# Mutating a nanobody against the twitching motility protein PilT

The target is a protein from Candidatus Thermoplasmatota annotated as twitching motility protein PilT, and the sequence shown may be a single domain of it. The binding site combines helices and loops, with aromatic and aliphatic side chains among charged ones.

Target sequence: MSRMINHTSPIVGGLVKVVLDTNALLAPFSRGIWLEDELQRVLGGVEIYVPSSVLEELRRLSGGMPEARAALLLASRYRTVEVSGRGDEGVLEAASRLGAVLVTNDARLRAEARRRGIRVAFLRTMSRLEVEG

Starting nanobody: QVQLVESGGGSVQPGESLRLSCQASGRILRIFFMAWYRQAPGKQRELVARILSSGKLNYGDSAWGRFTISRDNTRNTVYLQMTSLNVEDTAVYYCNGPFLVDGEEAEVSNYWGRGTQVTVSS

Here is the predicted structure of the unmutated complex.
């Protein structure tokens, strides 16, 4: 239960929930972008969630991709959300259920998230996140 | 236990060159990338250059053909060769990178150095 702030304080809300897709978890290692710093900058305090479908995908990739093994270690610091959907549907399911901001650069997923009213954080440049929605 | 230590900063005149170094130390199992960022007074920190473990290079707009990043993997060290320096290059330069580090359990975290001052006086 989030705590209501009194009328004399700046907004002090609960943490913003975010959901990472597979490529967002890979980005620190494949693109050199440390998402936690950027998420803090654009959203403030965040709770980071990883859909179970994303973890399964990373496990499959980790046999041939060292970045996937690193992403799995990184993801172990975050909360898991169990989803029934696969791929994009799992990610959208998680974001919708949690009321979370979706972190993705995939254009089709961004468009679908927008159609569903899900806010998206995406890389506008090599080093900067931006939030739409 | 992991440290990034920058060196090579100092004061120079416009048009001169400097070479910055950053050495990573500690129980590092893997370096995914190392990067240089800079922050001038009153400005946001910006990417200068990055080298991924694959050898892929990224340069920020501020480096515009004047700066070169390179590395020595045997010493876990990256370099930033800066040429044709101008007053707008005055900033604190930070070394950065995520590492897989050894410990009771292996972990991945993002590390920053304390920075080295570069001053280009007109």

Residues are numbered sequentially along each chain, without an antibody numbering scheme. All the structures and binding effects described here are computed, and none has been measured.

The site spans target residues Pro28 to Asp37, a helical surface from Pro66 to Arg77, and a loop from Met126 to Arg128. At the start, the nanobody's CDR1 lies against target Phe29, Gly32, Pro66 and Ala70. CDR2 meets Ser30 to Gly32 and Met126, while CDR3 reaches Phe29, Trp34, Asp37, Leu73 and Arg77. Each candidate is made from the best design so far and compared with it.

## Candidate 1: R50E

With R50E in CDR2, the nanobody is expected to be a much weaker binder. Its Arg50 donates hydrogen bonds to the backbone of target Arg31 and Gly32 and rests against Gly32. Glutamate is shorter, oppositely charged and unable to donate those bonds, which may explain why no reliable binding arrangement emerges. Arg50 stays.

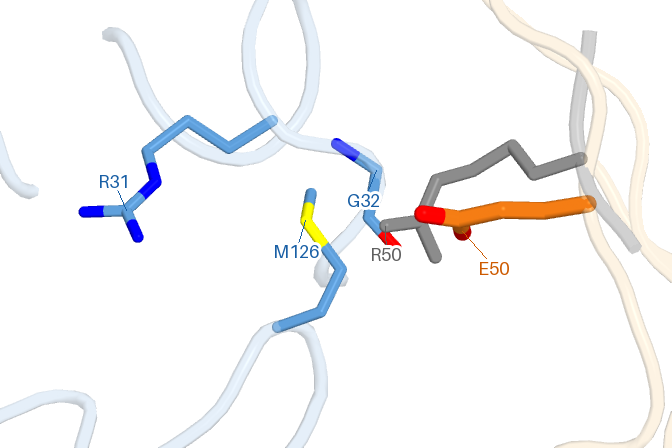
R50E near target Arg31, Gly32 and Met126, with the old side chain in gray, the new one in orange and target residues in blue. Each close-up shows one of several predicted models, with close polar atoms joined by dashes; only those that persist from model to model count as bonds in the text.

## Candidate 2: R50Y

The R50Y candidate is expected to be a weaker binder, and its placement on the target is uncertain. Tyrosine offers bulk and a hydroxyl, but its rigid ring probably cannot reproduce arginine's bonds to the target backbone. The mutation is dropped.

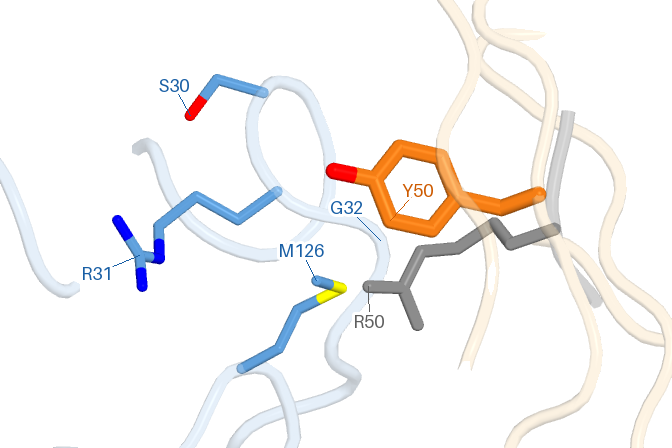
R50Y beside target Ser30, Arg31, Gly32 and Met126.

## Candidate 3: Y59V and A106L

Combining Y59V in CDR2 with A106L in CDR3 leaves expected binding about the same. Before and after, position 59 only grazes target Met126 and position 106 only grazes Leu73, so both seem peripheral. Nanobody Pro98 gains contact with target Phe29, but neither mutation is kept.

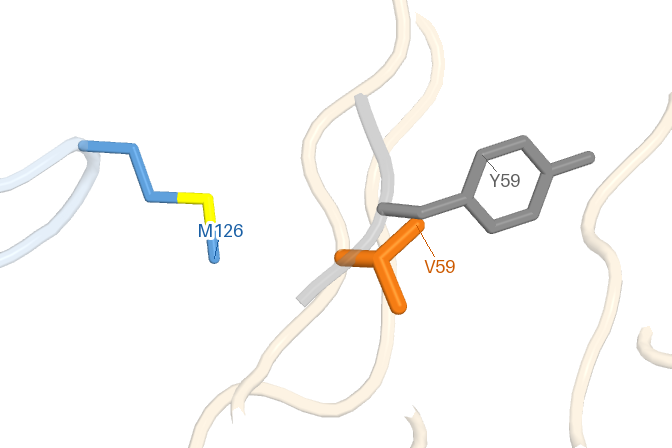
Y59V next to target Met126.

## Candidate 4: N110I

N110I, in CDR3, is expected to give a weaker binder. Nanobody Asn110 lies against target Trp34 and hydrogen-bonds to Asp37, whereas isoleucine keeps only the Trp34 contact. The nanobody also shifts: its Pro98 moves from target Trp34 to Phe29, and its Asn58 leaves Met126. The lost bond or the shift could be responsible, and Asn110 is retained.

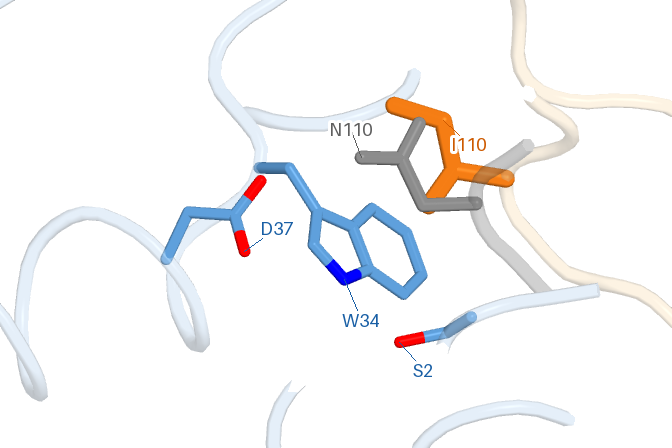
N110I with target Ser2, Trp34 and Asp37.

## Candidate 5: N58P

A nanobody carrying N58P in CDR2 is expected to be a comparable binder. Asn58 rests on target Met126, while proline makes no consistent contact, suggesting that the asparagine contributes little. The starting nanobody remains the best design so far.

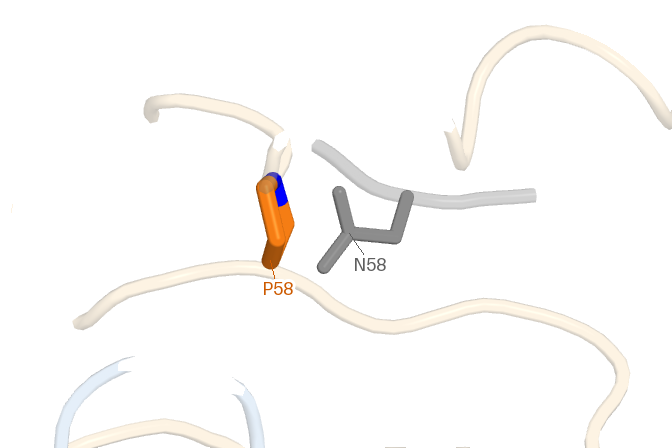
N58P, with the old nanobody overlaid on the new pose and no target residue near enough to draw.

## Candidate 6: F32G

After F32G in CDR1, the design is expected to be a weaker binder. The ring of nanobody Phe32 covers target Phe29 and Ala70, and with glycine the complex cannot be modelled with confidence. Removing hydrophobic surface and loosening the loop are both plausible costs. Phe32 stays.

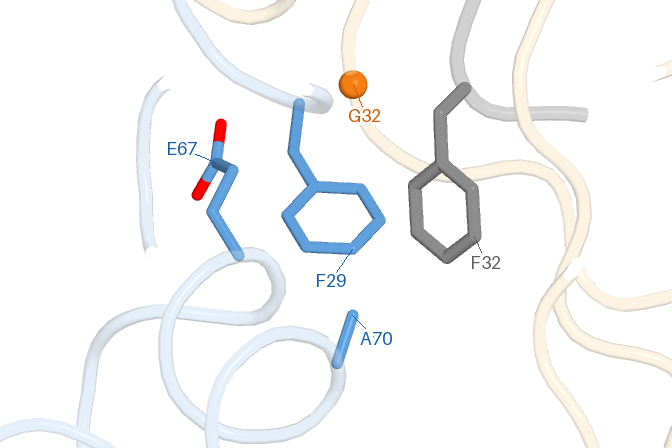
F32G facing target Phe29, Glu67 and Ala70.

## Candidate 7: N58V

N58V is expected to produce a stronger binder. Valine only brushes target Met126, where asparagine sat more closely, so the local contact does not explain the gain.

Elsewhere, nanobody Phe32 picks up target Pro66 and Glu67, and nanobody Phe33 reaches Phe29. Meanwhile, nanobody Arg50 loses its hold on Gly32, and framework Arg45 loses a backbone hydrogen bond to target Arg128. The benefit may come from this redistribution. The candidate becomes the best design so far.

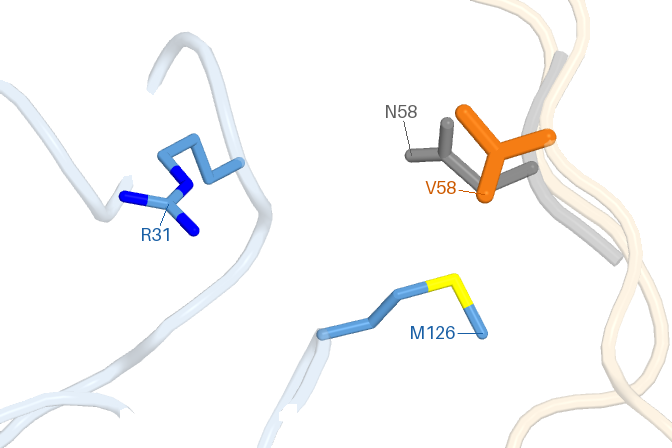
N58V near target Arg31 and Met126.

## Candidate 8: P98L and V108I

With the CDR3 mutations P98L and V108I added, the nanobody is expected to be a stronger binder. Leu98 keeps proline's contacts with target Phe29 and Trp34 and extends to Pro28. Ile108 keeps valine's contacts with target Phe29, Leu73 and Leu74 and adds Ala70, though a backbone hydrogen bond to Arg77 is lost.

The nanobody also resettles. Its Leu47 meets target Ser127 and its Arg50 recovers Gly32, while CDR1 lets go of Pro66 and Glu67. The larger aliphatic side chains probably fill this hydrophobic surface better, although neither can be credited alone. Both are carried forward with Val58.

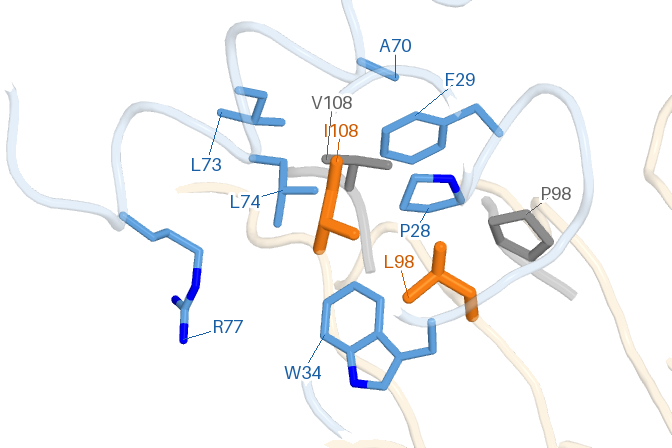
P98L and V108I among target Pro28, Phe29, Trp34, Ala70, Leu73, Leu74 and Arg77.

## Candidate 9: R50M and V58G

Together, R50M and V58G are expected to make a much weaker binder. In the best design so far, Arg50 hydrogen-bonds to the backbone of target Arg31, Gly32 and Met126. Methionine cannot do this, and the nanobody moves so that Met50 lies on target Phe29, Ala70 and Leu73. Position 58 exchanges Met126 for a faint contact with Leu73, and nanobody Ile108 loses Ala70.

Losing the arginine's bonds is a likely cause, though glycine may contribute. Both mutations are discarded.

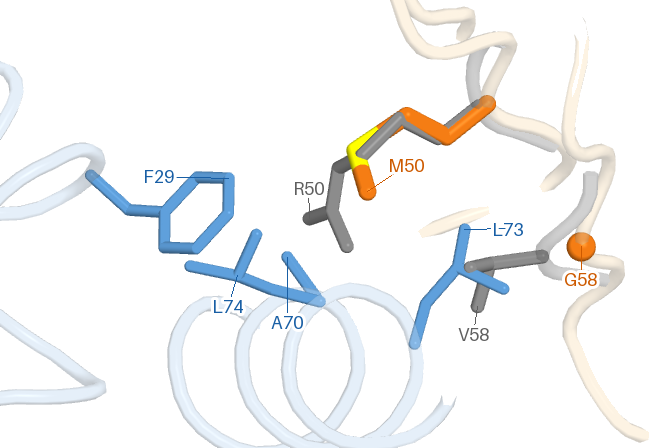
R50M and V58G near target Phe29, Ala70, Leu73 and Leu74, with the old nanobody overlaid on the new pose.

## Candidate 10: F33W

The F33W candidate, altered in CDR1, is expected to be a weaker binder. Tryptophan preserves phenylalanine's contact with target Gly32, adds Trp34 and hydrogen-bonds to the backbone of Pro28. These gains do not account for the outcome, although the larger ring may be awkward to accommodate. Phe33 is retained.

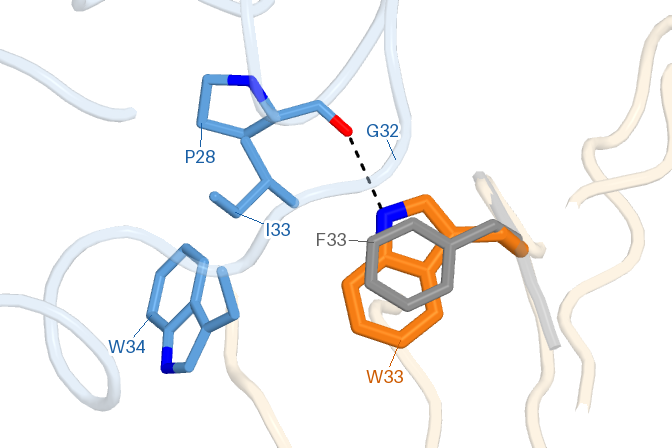
F33W beside target Pro28, Gly32, Ile33 and Trp34.

## Candidate 11: V58N and L98P

V58N and L98P restore two starting residues, and the result is expected to be a much weaker binder. Position 58 still meets target Met126, but Pro98 touches only Trp34, giving up Pro28 and Phe29. Nanobody Ile108 gains Trp34 and Asn110 bonds to target Asp37, evidently without compensating.

The lost hydrophobic contacts suggest that Leu98 matters, but the pair also undoes the favorable N58V, so the cost cannot be apportioned. Val58 and Leu98 stay.

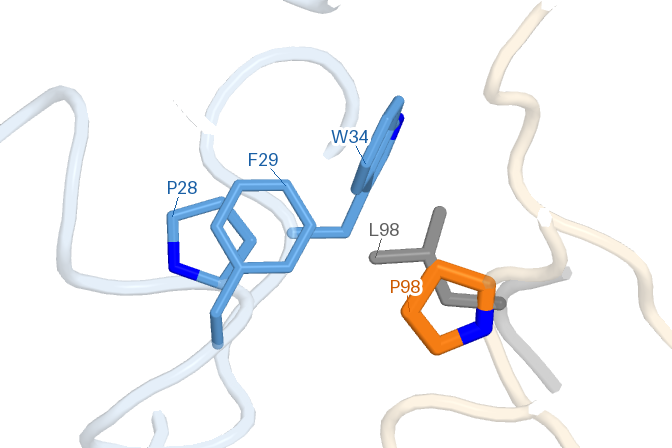
L98P against target Pro28, Phe29 and Trp34.

## Candidate 12: R50D and E107F

A much weaker binder is expected from pairing R50D with the CDR3 mutation E107F. No dependable arrangement of the complex is found. Nanobody Glu107 only skims target Arg77, whereas Arg50 makes backbone bonds that a short, acidic aspartate cannot supply. R50D is therefore the likelier cause, and neither mutation is kept.

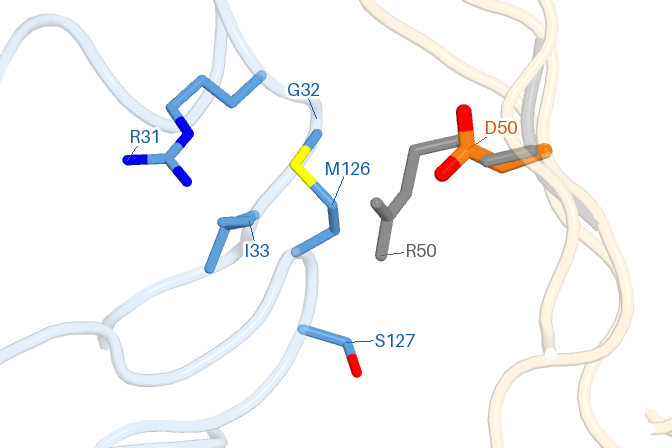
R50D overlaid on the earlier design's pose, near target Arg31, Gly32, Ile33, Met126 and Ser127.

## Candidate 13: L98F

With L98F, the design is expected to be a much weaker binder. Phenylalanine touches target Pro28, Phe29 and Trp34 just as leucine does. However, nanobody Leu47 loses Ser127, Ile108 loses Leu74, and framework Trp112 loses a hydrogen bond to target Asp37. A broad, rigid ring may fit this spot poorly and disturb the surrounding interface. Leu98 remains.

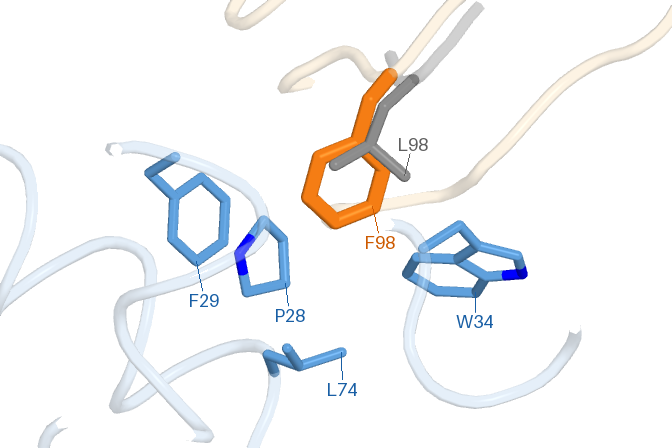
L98F with target Pro28, Phe29, Trp34 and Leu74.

## Candidate 14: L52D and I108L

L52D in CDR2 and I108L in CDR3 are expected to yield a much weaker binder, with no trustworthy placement on the target. Beforehand, Leu52 lies on target Ser30 and Arg31, and Ile108 on Phe29, Ala70, Leu73 and Leu74. Aspartate may be costly to shield from water, even near an arginine, and leucine branches differently from isoleucine. Either could be responsible, and both are dropped.

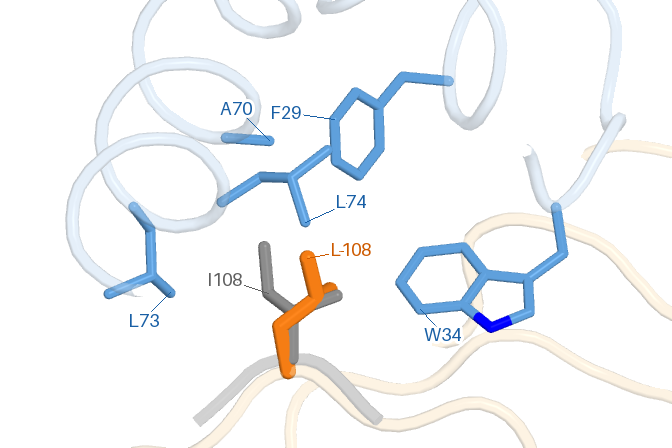
I108L among target Phe29, Trp34, Ala70, Leu73 and Leu74.

## Candidate 15: L98M and N110L

The candidate with L98M and N110L is expected to bind about as well as the best design so far. Met98 maintains contact with target Pro28, Phe29 and Trp34, and Leu110 stays on Trp34. Nanobody Phe33 gains target Ile33 and Arg50 bonds to Ser127, while Leu47 loses Ser127 and Trp112 loses Asp37.

Flexible methionine plausibly mimics leucine. Asn110 has no steady bond to Asp37 at this stage, which may make it easier to replace than in N110I, although the two mutations could also offset each other. Neither is adopted.

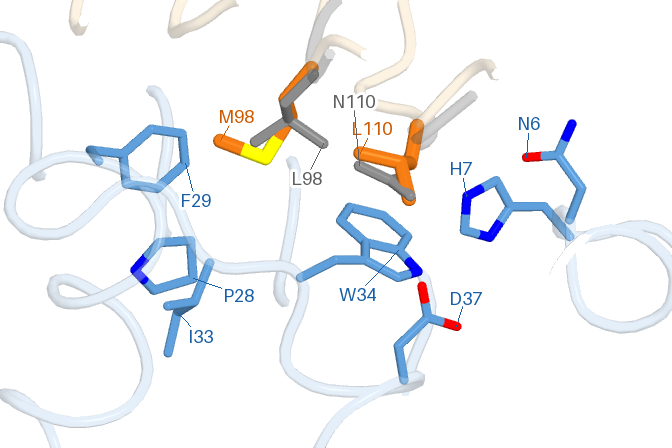
L98M and N110L near target Pro28, Phe29, Ile33, Trp34 and Asp37.

## Candidate 16: L100S

L100S, in CDR3, is expected to make the nanobody a weaker binder. Leu100 only brushes target Leu73, and serine has no persistent contact. So small a difference hardly explains the result, though leucine might help shape the loop. Leu100 stays.

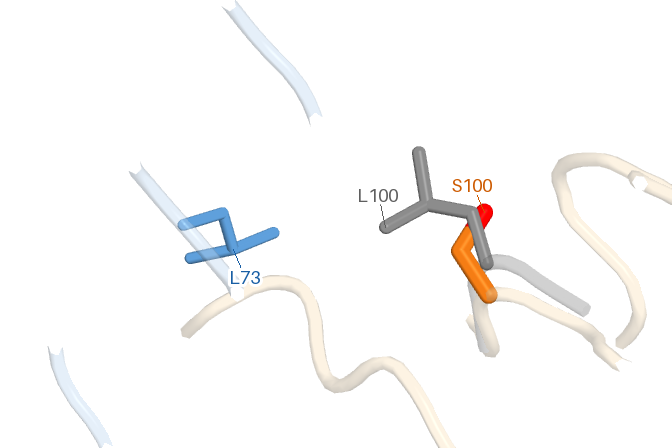
L100S next to target Leu73.

## Candidate 17: V58D and S109E

Carrying V58D in CDR2 and S109E in CDR3, the nanobody is expected to be a stronger binder. The contacts do not show why: Asp58 rests on target Met126 as valine does, and position 109 has no consistent partner before or after. Added negative charge may complement target arginines such as Arg31, but neither mutation is tested alone. Both enter the best design so far.

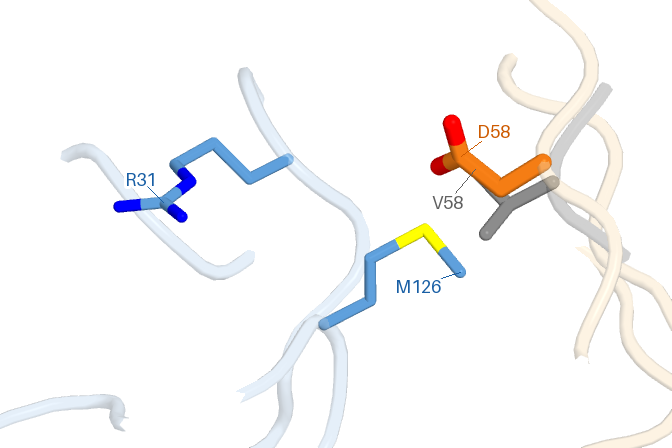
V58D near target Arg31 and Met126.

## Candidate 18: F33H

F33H is expected to give a weaker binder. Histidine keeps the contact with target Gly32 and adds hydrogen bonds to the backbone of Pro28 and Gly32, while nanobody Leu52 loses Ser30. As with tryptophan, new bonds may fail to repay the cost of removing a polar group from water. Phe33 stays.

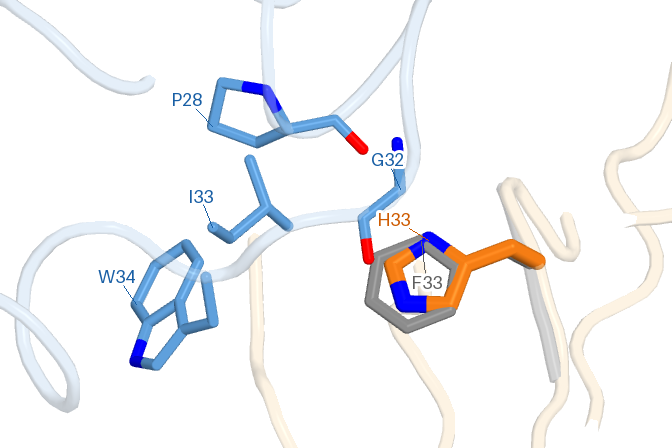
F33H beside target Pro28, Gly32, Ile33 and Trp34.

## The final design

Candidate 17 is the best overall. It differs from the start by N58D, P98L, V108I and S109E, is expected to be a much stronger binder, and has a confidently predicted interface.

Final nanobody: QVQLVESGGGSVQPGESLRLSCQASGRILRIFFMAWYRQAPGKQRELVARILSSGKLDYGDSAWGRFTISRDNTRNTVYLQMTSLNVEDTAVYYCNGLFLVDGEEAEIENYWGRGTQVTVSS

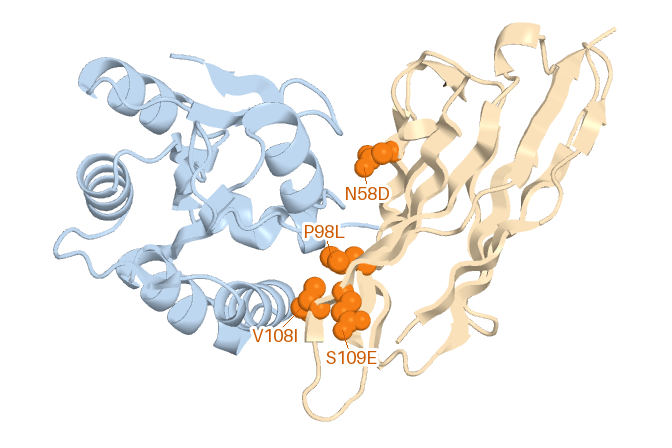
The whole final complex, with the target in pale blue, the nanobody in pale orange and the side chains that differ from the start as orange spheres.

## What this target wants from a binder

The predictions favor aliphatic side chains over the target's hydrophobic surface. Nanobody Leu98 covers Pro28, Phe29 and Trp34, and Ile108 spans Phe29, Ala70, Leu73 and Leu74. At position 98, methionine appears tolerable in the one pairing tried, while phenylalanine is strongly disfavored.

They also favor Arg50 as a hydrogen-bond donor to the backbone of target Arg31, Gly32 and Met126. Every candidate that replaces it is expected to be a weaker binder. Nanobody positions 32 and 33 do best as phenylalanine among the residues tried, and position 100 as leucine. Leu52 also seems worth keeping, although it is only changed in a pair.

The framework contributes in the final model too, with Gln44 and Arg45 bonding to target Arg128, Leu47 resting on Met126 and Ser127, and Trp112 bonding to Asp37. Nanobody position 58 accepts varied chemistry, and acidic residues at 58 and 109 are favored together.

The predictions argue against acidic residues at position 50, stripping hydrophobic side chains from 32 or 100, and hydrogen-bonding rings at 33, where extra contacts come with weaker expected binding.